# Editing an antibody Fv against a Rieske domain-containing protein

The starting design was an antibody Fv set against the strands and loops of a Rieske domain-containing protein from Pseudomonadota. All structures and outcomes described here were computed, and none was measured.

Target sequence: MMKVGEMSELSAEKPLRVSLGSEKILIFLVNGAPVATAARCPHAHGPLHQGELCGTVLTCPWHGWSFDLVTGECEEDPDLLLQRYDVKVDGNDILVSQVPA

Starting design: VH: EVQLLESGGGLVQPGGSLRLSCAASGFTINDYMMGWVRQAPGKGLEWVSSIMRYRPVTYYADSVKGRFTISRDNSKNTLYLQMNSLRAEDTAVYYCAKAEKGYYGNYFDYWGQGTLVTVSS VL: DIQMTQSPSSLSASVGDRVTITCRASQYIGLSLNWYQQKPGKAPKLLIYSASSLQSGVPSRFSGSGSGTDFTLTISSLQPEDFATYYCQQALILLPTFGQGTKVEIK

Predicted starting complex, target first:
Amino acid sequence: MMKVGEMSELSAEKPLRVSLGSEKILIFLVNGAPVATAARCPHAHGPLHQGELCGTVLTCPWHGWSFDLVTGECEEDPDLLLQRYDVKVDGNDILVSQVPA
Amino acid sequence: EVQLLESGGGLVQPGGSLRLSCAASGFTINDYMMGWVRQAPGKGLEWVSSIMRYRPVTYYADSVKGRFTISRDNSKNTLYLQMNSLRAEDTAVYYCAKAEKGYYGNYFDYWGQGTLVTVSS
Amino acid sequence: DIQMTQSPSSLSASVGDRVTITCRASQYIGLSLNWYQQKPGKAPKLLIYSASSLQSGVPSRFSGSGSGTDFTLTISSLQPEDFATYYCQQALILLPTFGQGTKVEIK
Repeated sequence: MMKVGEMSELSAEKPLRVSLGSEKILIFLVNGAPVATAARCPHAHGPLHQGELCGTVLTCPWHGWSFDLVTGECEEDPDLLLQRYDVKVDGNDILVSQVPA
Repeated sequence: EVQLLESGGGLVQPGGSLRLSCAASGFTINDYMMGWVRQAPGKGLEWVSSIMRYRPVTYYADSVKGRFTISRDNSKNTLYLQMNSLRAEDTAVYYCAKAEKGYYGNYFDYWGQGTLVTVSS
Repeated sequence: DIQMTQSPSSLSASVGDRVTITCRASQYIGLSLNWYQQKPGKAPKLLIYSASSLQSGVPSRFSGSGSGTDFTLTISSLQPEDFATYYCQQALILLPTFGQGTKVEIK
């Protein structure tokens, strides 16, 4: 796991945009806990950092496809999953596994 | 037999307020993205606002942001547009529209007949 | 903001003519384009979604083509009921924008 950011930077309004090695990922605050996801919508590569989070569901700003961040499941297509990463909090440090979840 | 029936239009002075209603039948409005599209006299179509299915995730054109509020009441199967701080340029026929979610984007497949809003001194 | 520009703004045609209307996006939108028809005093009606998919109940003389930034609506043989204004609309993002419209009139 590698440190990608800090809990003190995280808010409910906007995700953190951070690097995991050579990849960009997002850290959302969901029910008080960090959730790490791919930065691009798996449907058509829309920028998820511009999406709207309502409860646990993130809506992509492009075609409006929605993903439950707790399960990774897509509302529009049950076979489409949003890539997530394992997250650990150590004090104020957010640590993310480089191996997809 | 999808039907959308707008109401609540009328004549209002600049700075005034109106609430438009769109009564839907033949489908459950919470299951679809819903929108408002307006057309000024002799002009083209202008999207105003949308609300996503299931959740109160809303979007607004820059021209109305901060002044207009889209909402729905699922128990009445009705969409609303609250219009505040009205200006002369808000004069238009306001259409309620239902969207379908396509792979390449949403499209407005059913429209109401429209309700006229006139903002004039 | 994605701007949609239609050409021409208006045209005159006779029944039976082949009519072509173009729509250009200010940026790449892939296949995320819809076409609507509006007759005077009436609400818009969906004709084509996703650039080329014909909406149920729309006559087969209507077709859409193009991708990326340049799109075309074609009416293969104009009928009396086709005299109307036609609008394109981008659907790439949840902030849709319409073209300014193309009015098709009787010659």

Residues are numbered sequentially along each chain, not by an antibody scheme. Heavy-chain CDR-H2 lay against target Glu52, Cys54 and Val57, with its Arg53 and Arg55 forming salt bridges to the acidic patch of target Glu75 and Glu76. CDR-H3 met target His43, Glu76 and the stretch from His63 to Trp65. The light chain held the target's Pro61–Gly64 turn through CDR-L1 and CDR-L3.

## Around target His63

The first step combined heavy-chain Tyr54→Leu and Asn106→Tyr, which were predicted to be highly detrimental to binding. Leu54 only grazed target Glu75, where tyrosine had rested against it. Tyr106 lay against target His63 but lost the asparagine's hydrogen bond to its backbone. Either loss could have mattered, and neither edit was kept.

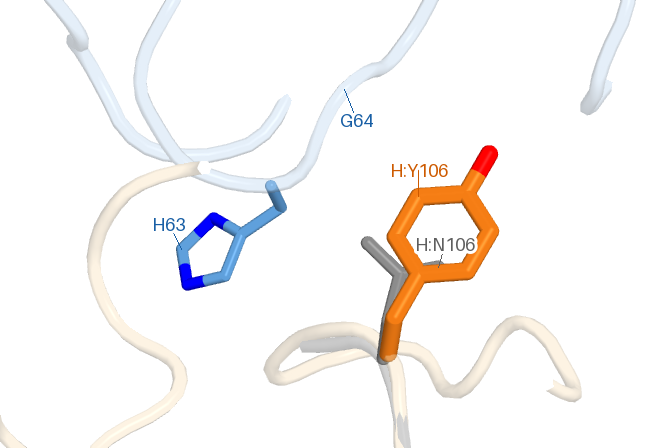
Heavy-chain Asn106→Tyr beside target His63 and Gly64, with the old side chain gray, the new one orange and target residues blue. Each close-up shows one of several predicted models, with close polar atoms joined by dashes; the text goes by what most predictions agree on, which may be fewer bonds.

The light-chain Ser32→Asp variant was predicted to bind more avidly than the starting design. Both side chains hydrogen-bonded to target His63, but a carboxylate may be the better partner for a histidine ring. Light-chain Leu92 also gained contact with target Trp62, and Leu94 with His63. This variant became the working design.

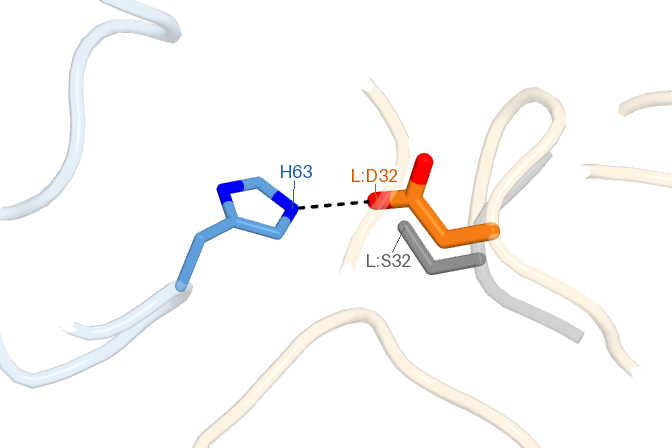
Light-chain Ser32→Asp beside target His63.

For heavy-chain Lys101→Asn with light-chain Ile93→Leu, the predicted binding outlook was neutral. Asn101 gave up the lysine's salt bridge to target Glu76, its hydrogen bond to the Gly64 backbone and its close contact with Trp65. Leu93 still rested on target Trp62, and heavy-chain Val57 reached target Cys54. Either the lysine was dispensable or other changes offset its loss. The working design stayed as it was.

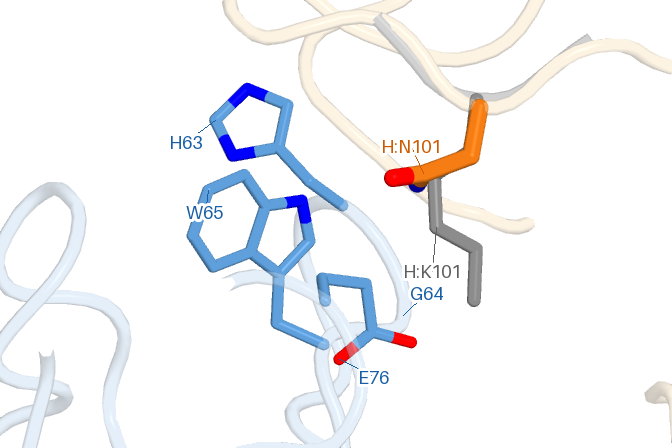
Heavy-chain Lys101→Asn with target His63, Gly64, Trp65 and Glu76.

## The acidic patch and the turn beside it

Modeling suggested that, upon heavy-chain Arg55→Tyr and Lys101→Leu, the binder lost much of its affinity. Tyr55 kept contact with target Val57 and Leu101 touched Gly64, but neither could form the former salt bridges to Glu75 and Glu76. Heavy-chain Arg53 also lost its bridge to target Glu75, and Asn106 its bond to His63. Removing positive charge opposite an acidic patch was the probable cost, and the pair was dropped.

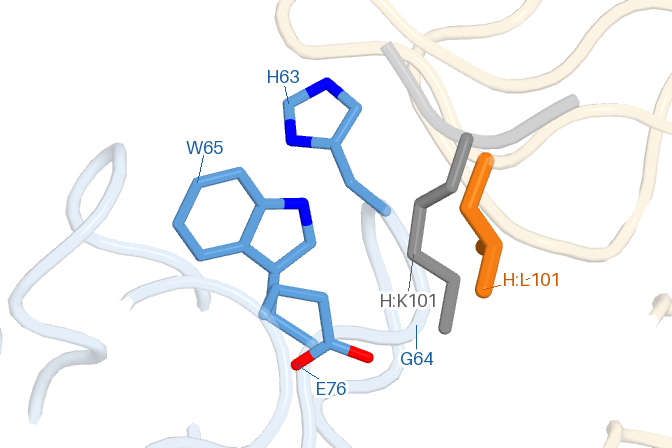
Heavy-chain Lys101→Leu with target His63, Gly64, Trp65 and Glu76.

Swapping in heavy-chain Tyr104→Leu and light-chain Leu92→Tyr gave a much weaker predicted binder. Leu104 sat closer to target His63, Tyr92 remained against Trp62, and heavy-chain Arg55 gained a hydrogen bond to target Ser66. These contacts did not explain the decline. Both edits were discarded.

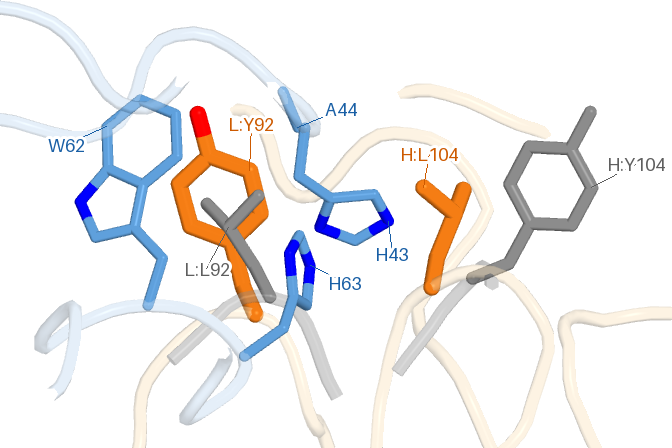
Light-chain Leu92→Tyr and heavy-chain Tyr104→Leu with target His43, Ala44, Trp62 and His63.

Applied to the working design, light-chain Asp32→Gly was predicted to be detrimental. Without a side chain, the position lost its hydrogen bond to target His63, and light-chain Leu92 came away from target Trp62. This supported a role for the aspartate in seating the light chain, and Asp32 stayed.

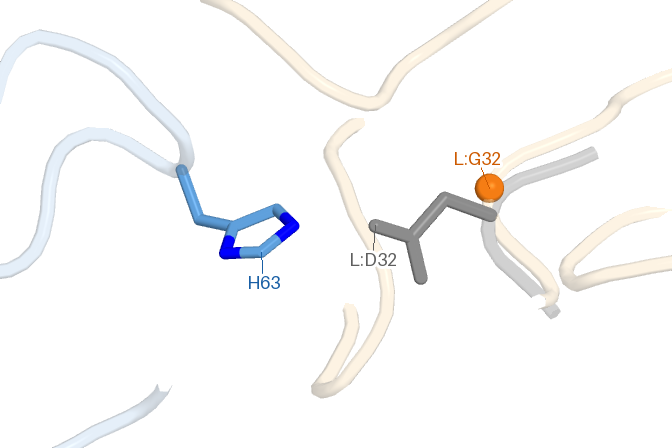
Light-chain Asp32→Gly beside target His63.

The variant with heavy-chain Arg55→Tyr and Val57→Ile was expected to bind far less avidly than the working design. The larger Ile57 reached target Cys54 as well as Glu52, but Tyr55 again lost Cys54 and the Glu75 salt bridge. Arg55→Tyr had now featured in two large declines, making it the likelier cause, though it was never tried alone. The pair was set aside.

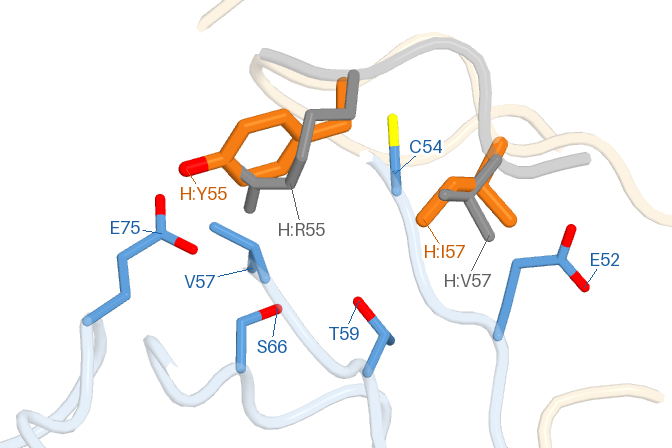
Heavy-chain Arg55→Tyr and Val57→Ile with target Glu52, Cys54, Val57, Thr59, Ser66 and Glu75.

## CDR-L3 and CDR-H3

For light-chain Leu94→Asp, the computed binding outlook was very negative. Leucine had nestled against target Pro61, His63 and Gly64 while its backbone hydrogen-bonded to the backbone of Pro61 and Trp62. The variant could not be placed reliably on the target, perhaps because a short, charged side chain is costly to bury against this turn. Leu94 was retained.

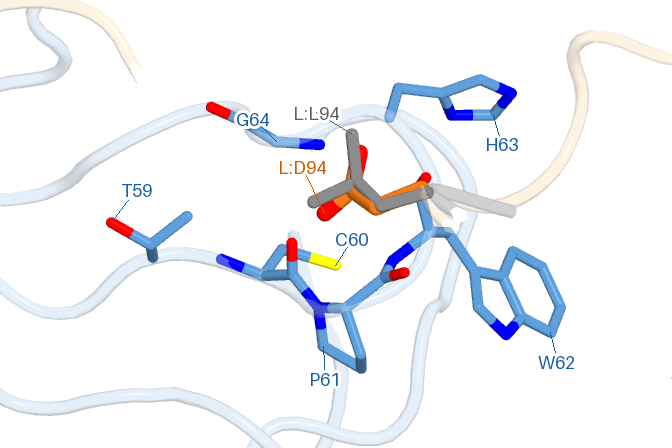
Light-chain Leu94→Asp, overlaid on the earlier design's pose, with target Thr59 through Gly64.

Upon light-chain Ala91→Glu, modeling suggested a steep loss of affinity. Alanine had only brushed target His63, yet the variant had no dependable binding arrangement. The glutamate's size or charge may have disturbed CDR-L3, although the contacts could not show this. The edit was not kept.

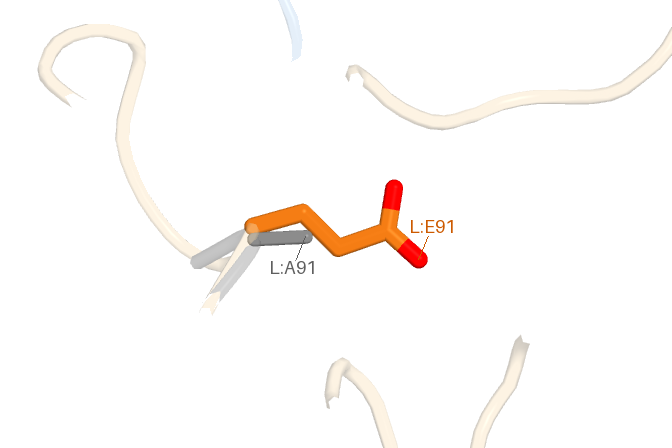
Light-chain Ala91→Glu, overlaid on the earlier design's pose, with no target residue near enough to draw.

With heavy-chain Gly102→Phe swapped in, the binder was predicted to end up far weaker. The new ring, like the glycine, scarcely met target Trp65, and neighboring heavy-chain Lys101 lost its hold on that residue. The loop may have needed glycine's backbone freedom, and Gly102 remained.

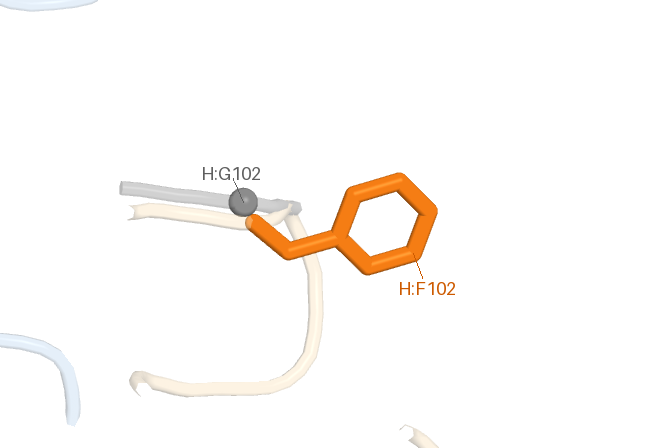
Heavy-chain Gly102→Phe, with no target residue near enough to draw.

Light-chain Ile93→Asp was predicted to be strongly detrimental. Isoleucine had leaned on target Trp62, whereas the aspartate variant's position on the target was uncertain. Since leucine had kept that contact earlier, the indole ring appeared to prefer a nonpolar neighbor. The edit was dropped.

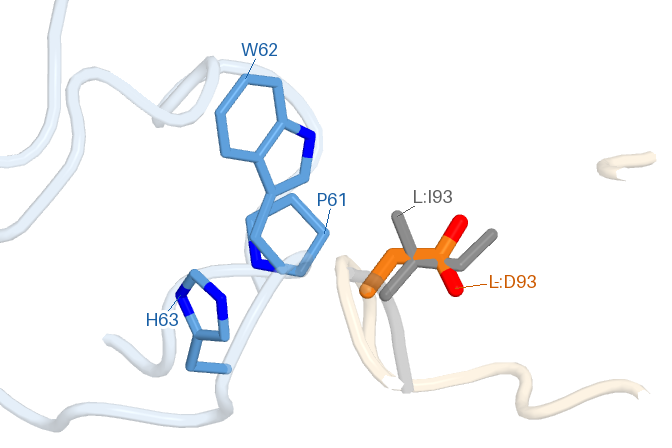
Light-chain Ile93→Asp, overlaid on the earlier design's pose, with target Pro61, Trp62 and His63.

The variant with heavy-chain Tyr104→His and light-chain Leu92→Ala was predicted to bind more avidly than the working design. His104 only skimmed target His63, as the tyrosine had by then, and Ala92 largely withdrew from Trp62. Smaller side chains may have eased crowding, but the contacts gave no clear reason and neither edit was isolated. Both entered the working design.

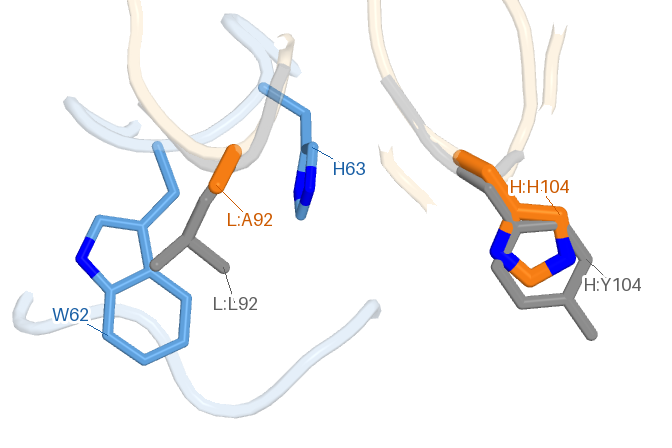
Light-chain Leu92→Ala and heavy-chain Tyr104→His with target Trp62 and His63.

The modeled binding outlook for light-chain Leu94→Met was neutral. Methionine preserved the backbone hydrogen bonds to target Pro61 and Trp62 and covered Pro61, His63 and Gly64 as leucine had. One sizable nonpolar side chain seemed able to stand in for another, and the working design was unchanged.

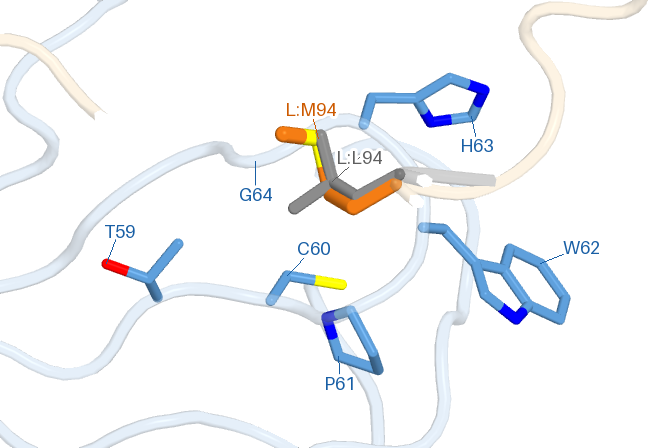
Light-chain Leu94→Met with target Thr59 through Gly64.

## CDR-H2 and the CDR3 loops

Modeling suggested that heavy-chain Met52→Glu with Arg55→His cost a great deal of affinity. Position 52 shifted from target Gly64 to Thr59. His55 stayed on target Cys54 and Val57 but replaced the Glu75 salt bridge with hydrogen bonds to Ser66 and Glu75. Heavy-chain Arg53 also lost its bridge to target Glu75, and Lys101 its bridge to Glu76. Making the loop more negative opposite these glutamates probably hurt, and the pair was discarded.

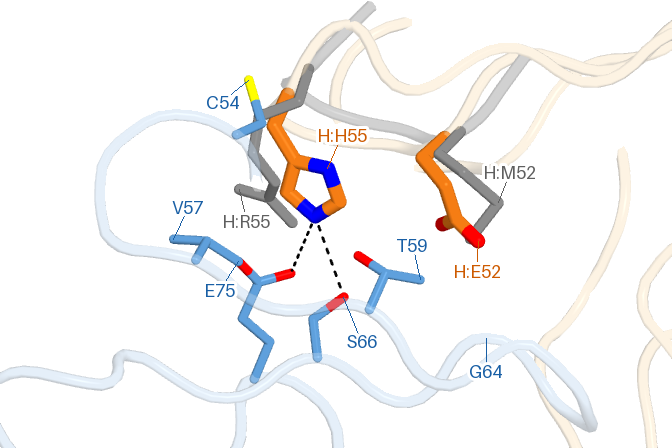
Heavy-chain Arg55→His and Met52→Glu with target Cys54, Val57, Thr59, Gly64, Ser66 and Glu75.

Swapping in light-chain Ile93→Val and Leu94→Gly left a far weaker predicted binder. No trustworthy complex emerged. Both edits trimmed nonpolar surface that had covered the target's Pro61–Gly64 turn, and glycine may also have loosened the backbone that bonded to it. Neither was kept.

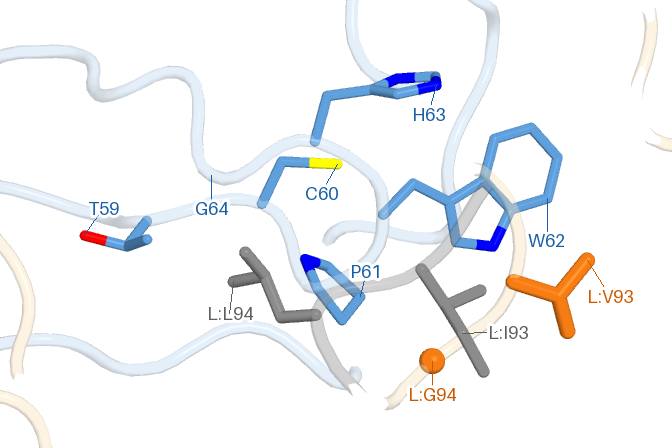
Light-chain Leu94→Gly and Ile93→Val, overlaid on the earlier design's pose, with target Thr59 through Gly64.

Together, heavy-chain His104→Ala and Gly105→Asn were predicted to be severely detrimental. The original residues had made only glancing contact with target His63, yet the variant could not be positioned with confidence. A change in the shape of CDR-H3 was a possible cause, and the working design kept His104 and Gly105.

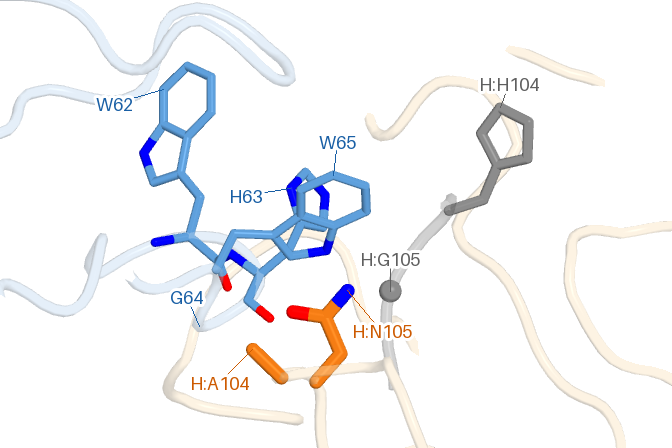
Heavy-chain His104→Ala and Gly105→Asn, overlaid on the earlier design's pose, with target Trp62 through Trp65.

The variant with heavy-chain Met52→Ile and light-chain Leu94→Met was predicted to bind more avidly than the working design. Ile52 rested on target Thr59 instead of Gly64, while Met94 kept the leucine's contacts. Because Leu94→Met alone had been neutral in the same background, the gain probably came from Ile52, alone or in concert with it. Glu52 had also reached target Thr59, but isoleucine did so without adding negative charge. Both edits were carried forward.

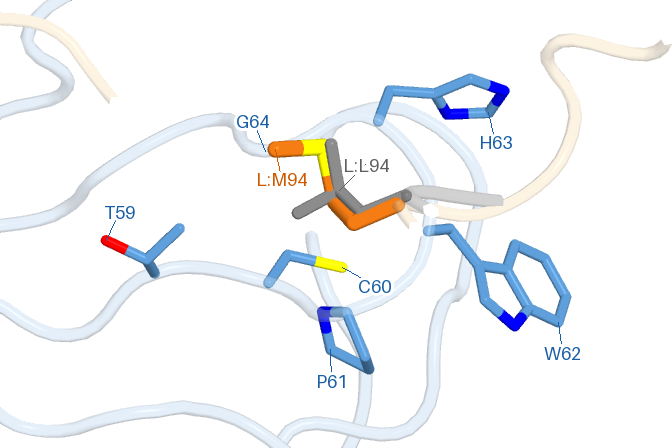
Light-chain Leu94→Met with target Thr59, Cys60, Pro61, Trp62, His63 and Gly64.

For heavy-chain Arg53→Gln with Arg55→Thr, the predicted binding outlook was very negative. Gln53 offered a hydrogen bond to target Glu76 in place of salt bridges to Glu75 and Glu76. Thr55 lost target Glu75 and Cys54 and hardly reached Val57, while heavy-chain Lys101 slipped off target Trp65. Neutral polar groups apparently could not replace the arginines' charge and reach, and both arginines stayed.

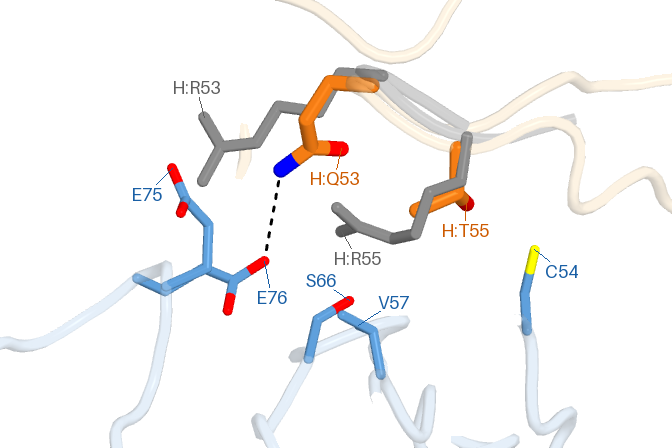
Heavy-chain Arg55→Thr and Arg53→Gln with target Cys54, Val57, Ser66, Glu75 and Glu76.

## What this target wants from a binder

The best design carried heavy-chain Met52→Ile and Tyr104→His with light-chain Ser32→Asp, Leu92→Ala and Leu94→Met. It was predicted to bind far better than the starting design, with a confidently modeled interface.

Final design: VH: EVQLLESGGGLVQPGGSLRLSCAASGFTINDYMMGWVRQAPGKGLEWVSSIIRYRPVTYYADSVKGRFTISRDNSKNTLYLQMNSLRAEDTAVYYCAKAEKGYHGNYFDYWGQGTLVTVSS VL: DIQMTQSPSSLSASVGDRVTITCRASQYIGLDLNWYQQKPGKAPKLLIYSASSLQSGVPSRFSGSGSGTDFTLTISSLQPEDFATYYCQQAAIMLPTFGQGTKVEIK

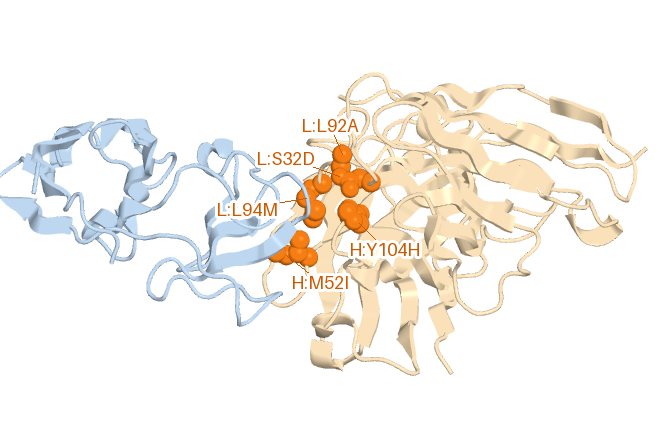
The whole final complex, with the target pale blue, the binder pale orange and side chains that differ from the start as orange spheres.

At the target's Pro61–Gly64 turn, the predictions favored sizable nonpolar side chains: light-chain isoleucine or perhaps leucine at 93, and leucine or methionine at 94, with its backbone hydrogen bonds intact. Target His63 was best served by aspartate at light-chain 32.

Opposite target Glu75 and Glu76, they favored arginines at heavy-chain 53 and 55, although these were only ever replaced in paired edits. Lys101 on the heavy chain appeared more negotiable. Heavy-chain Ile52 suited target Thr59, and the best design retained heavy-chain Tyr54 on Glu75, Tyr103 on His43 and Trp65, and Asn106 bonded to the His63 backbone. Heavy-chain His104 and light-chain Ala92 were favored as a pair.

The predictions argued against acidic residues at light-chain 91, 93 and 94, trimming 93 and 94 together, and making CDR-H2 less positive. They also favored leaving heavy-chain Gly102 and, less certainly, Gly105 alone, since residues that hardly met the target may still have shaped the loop that did.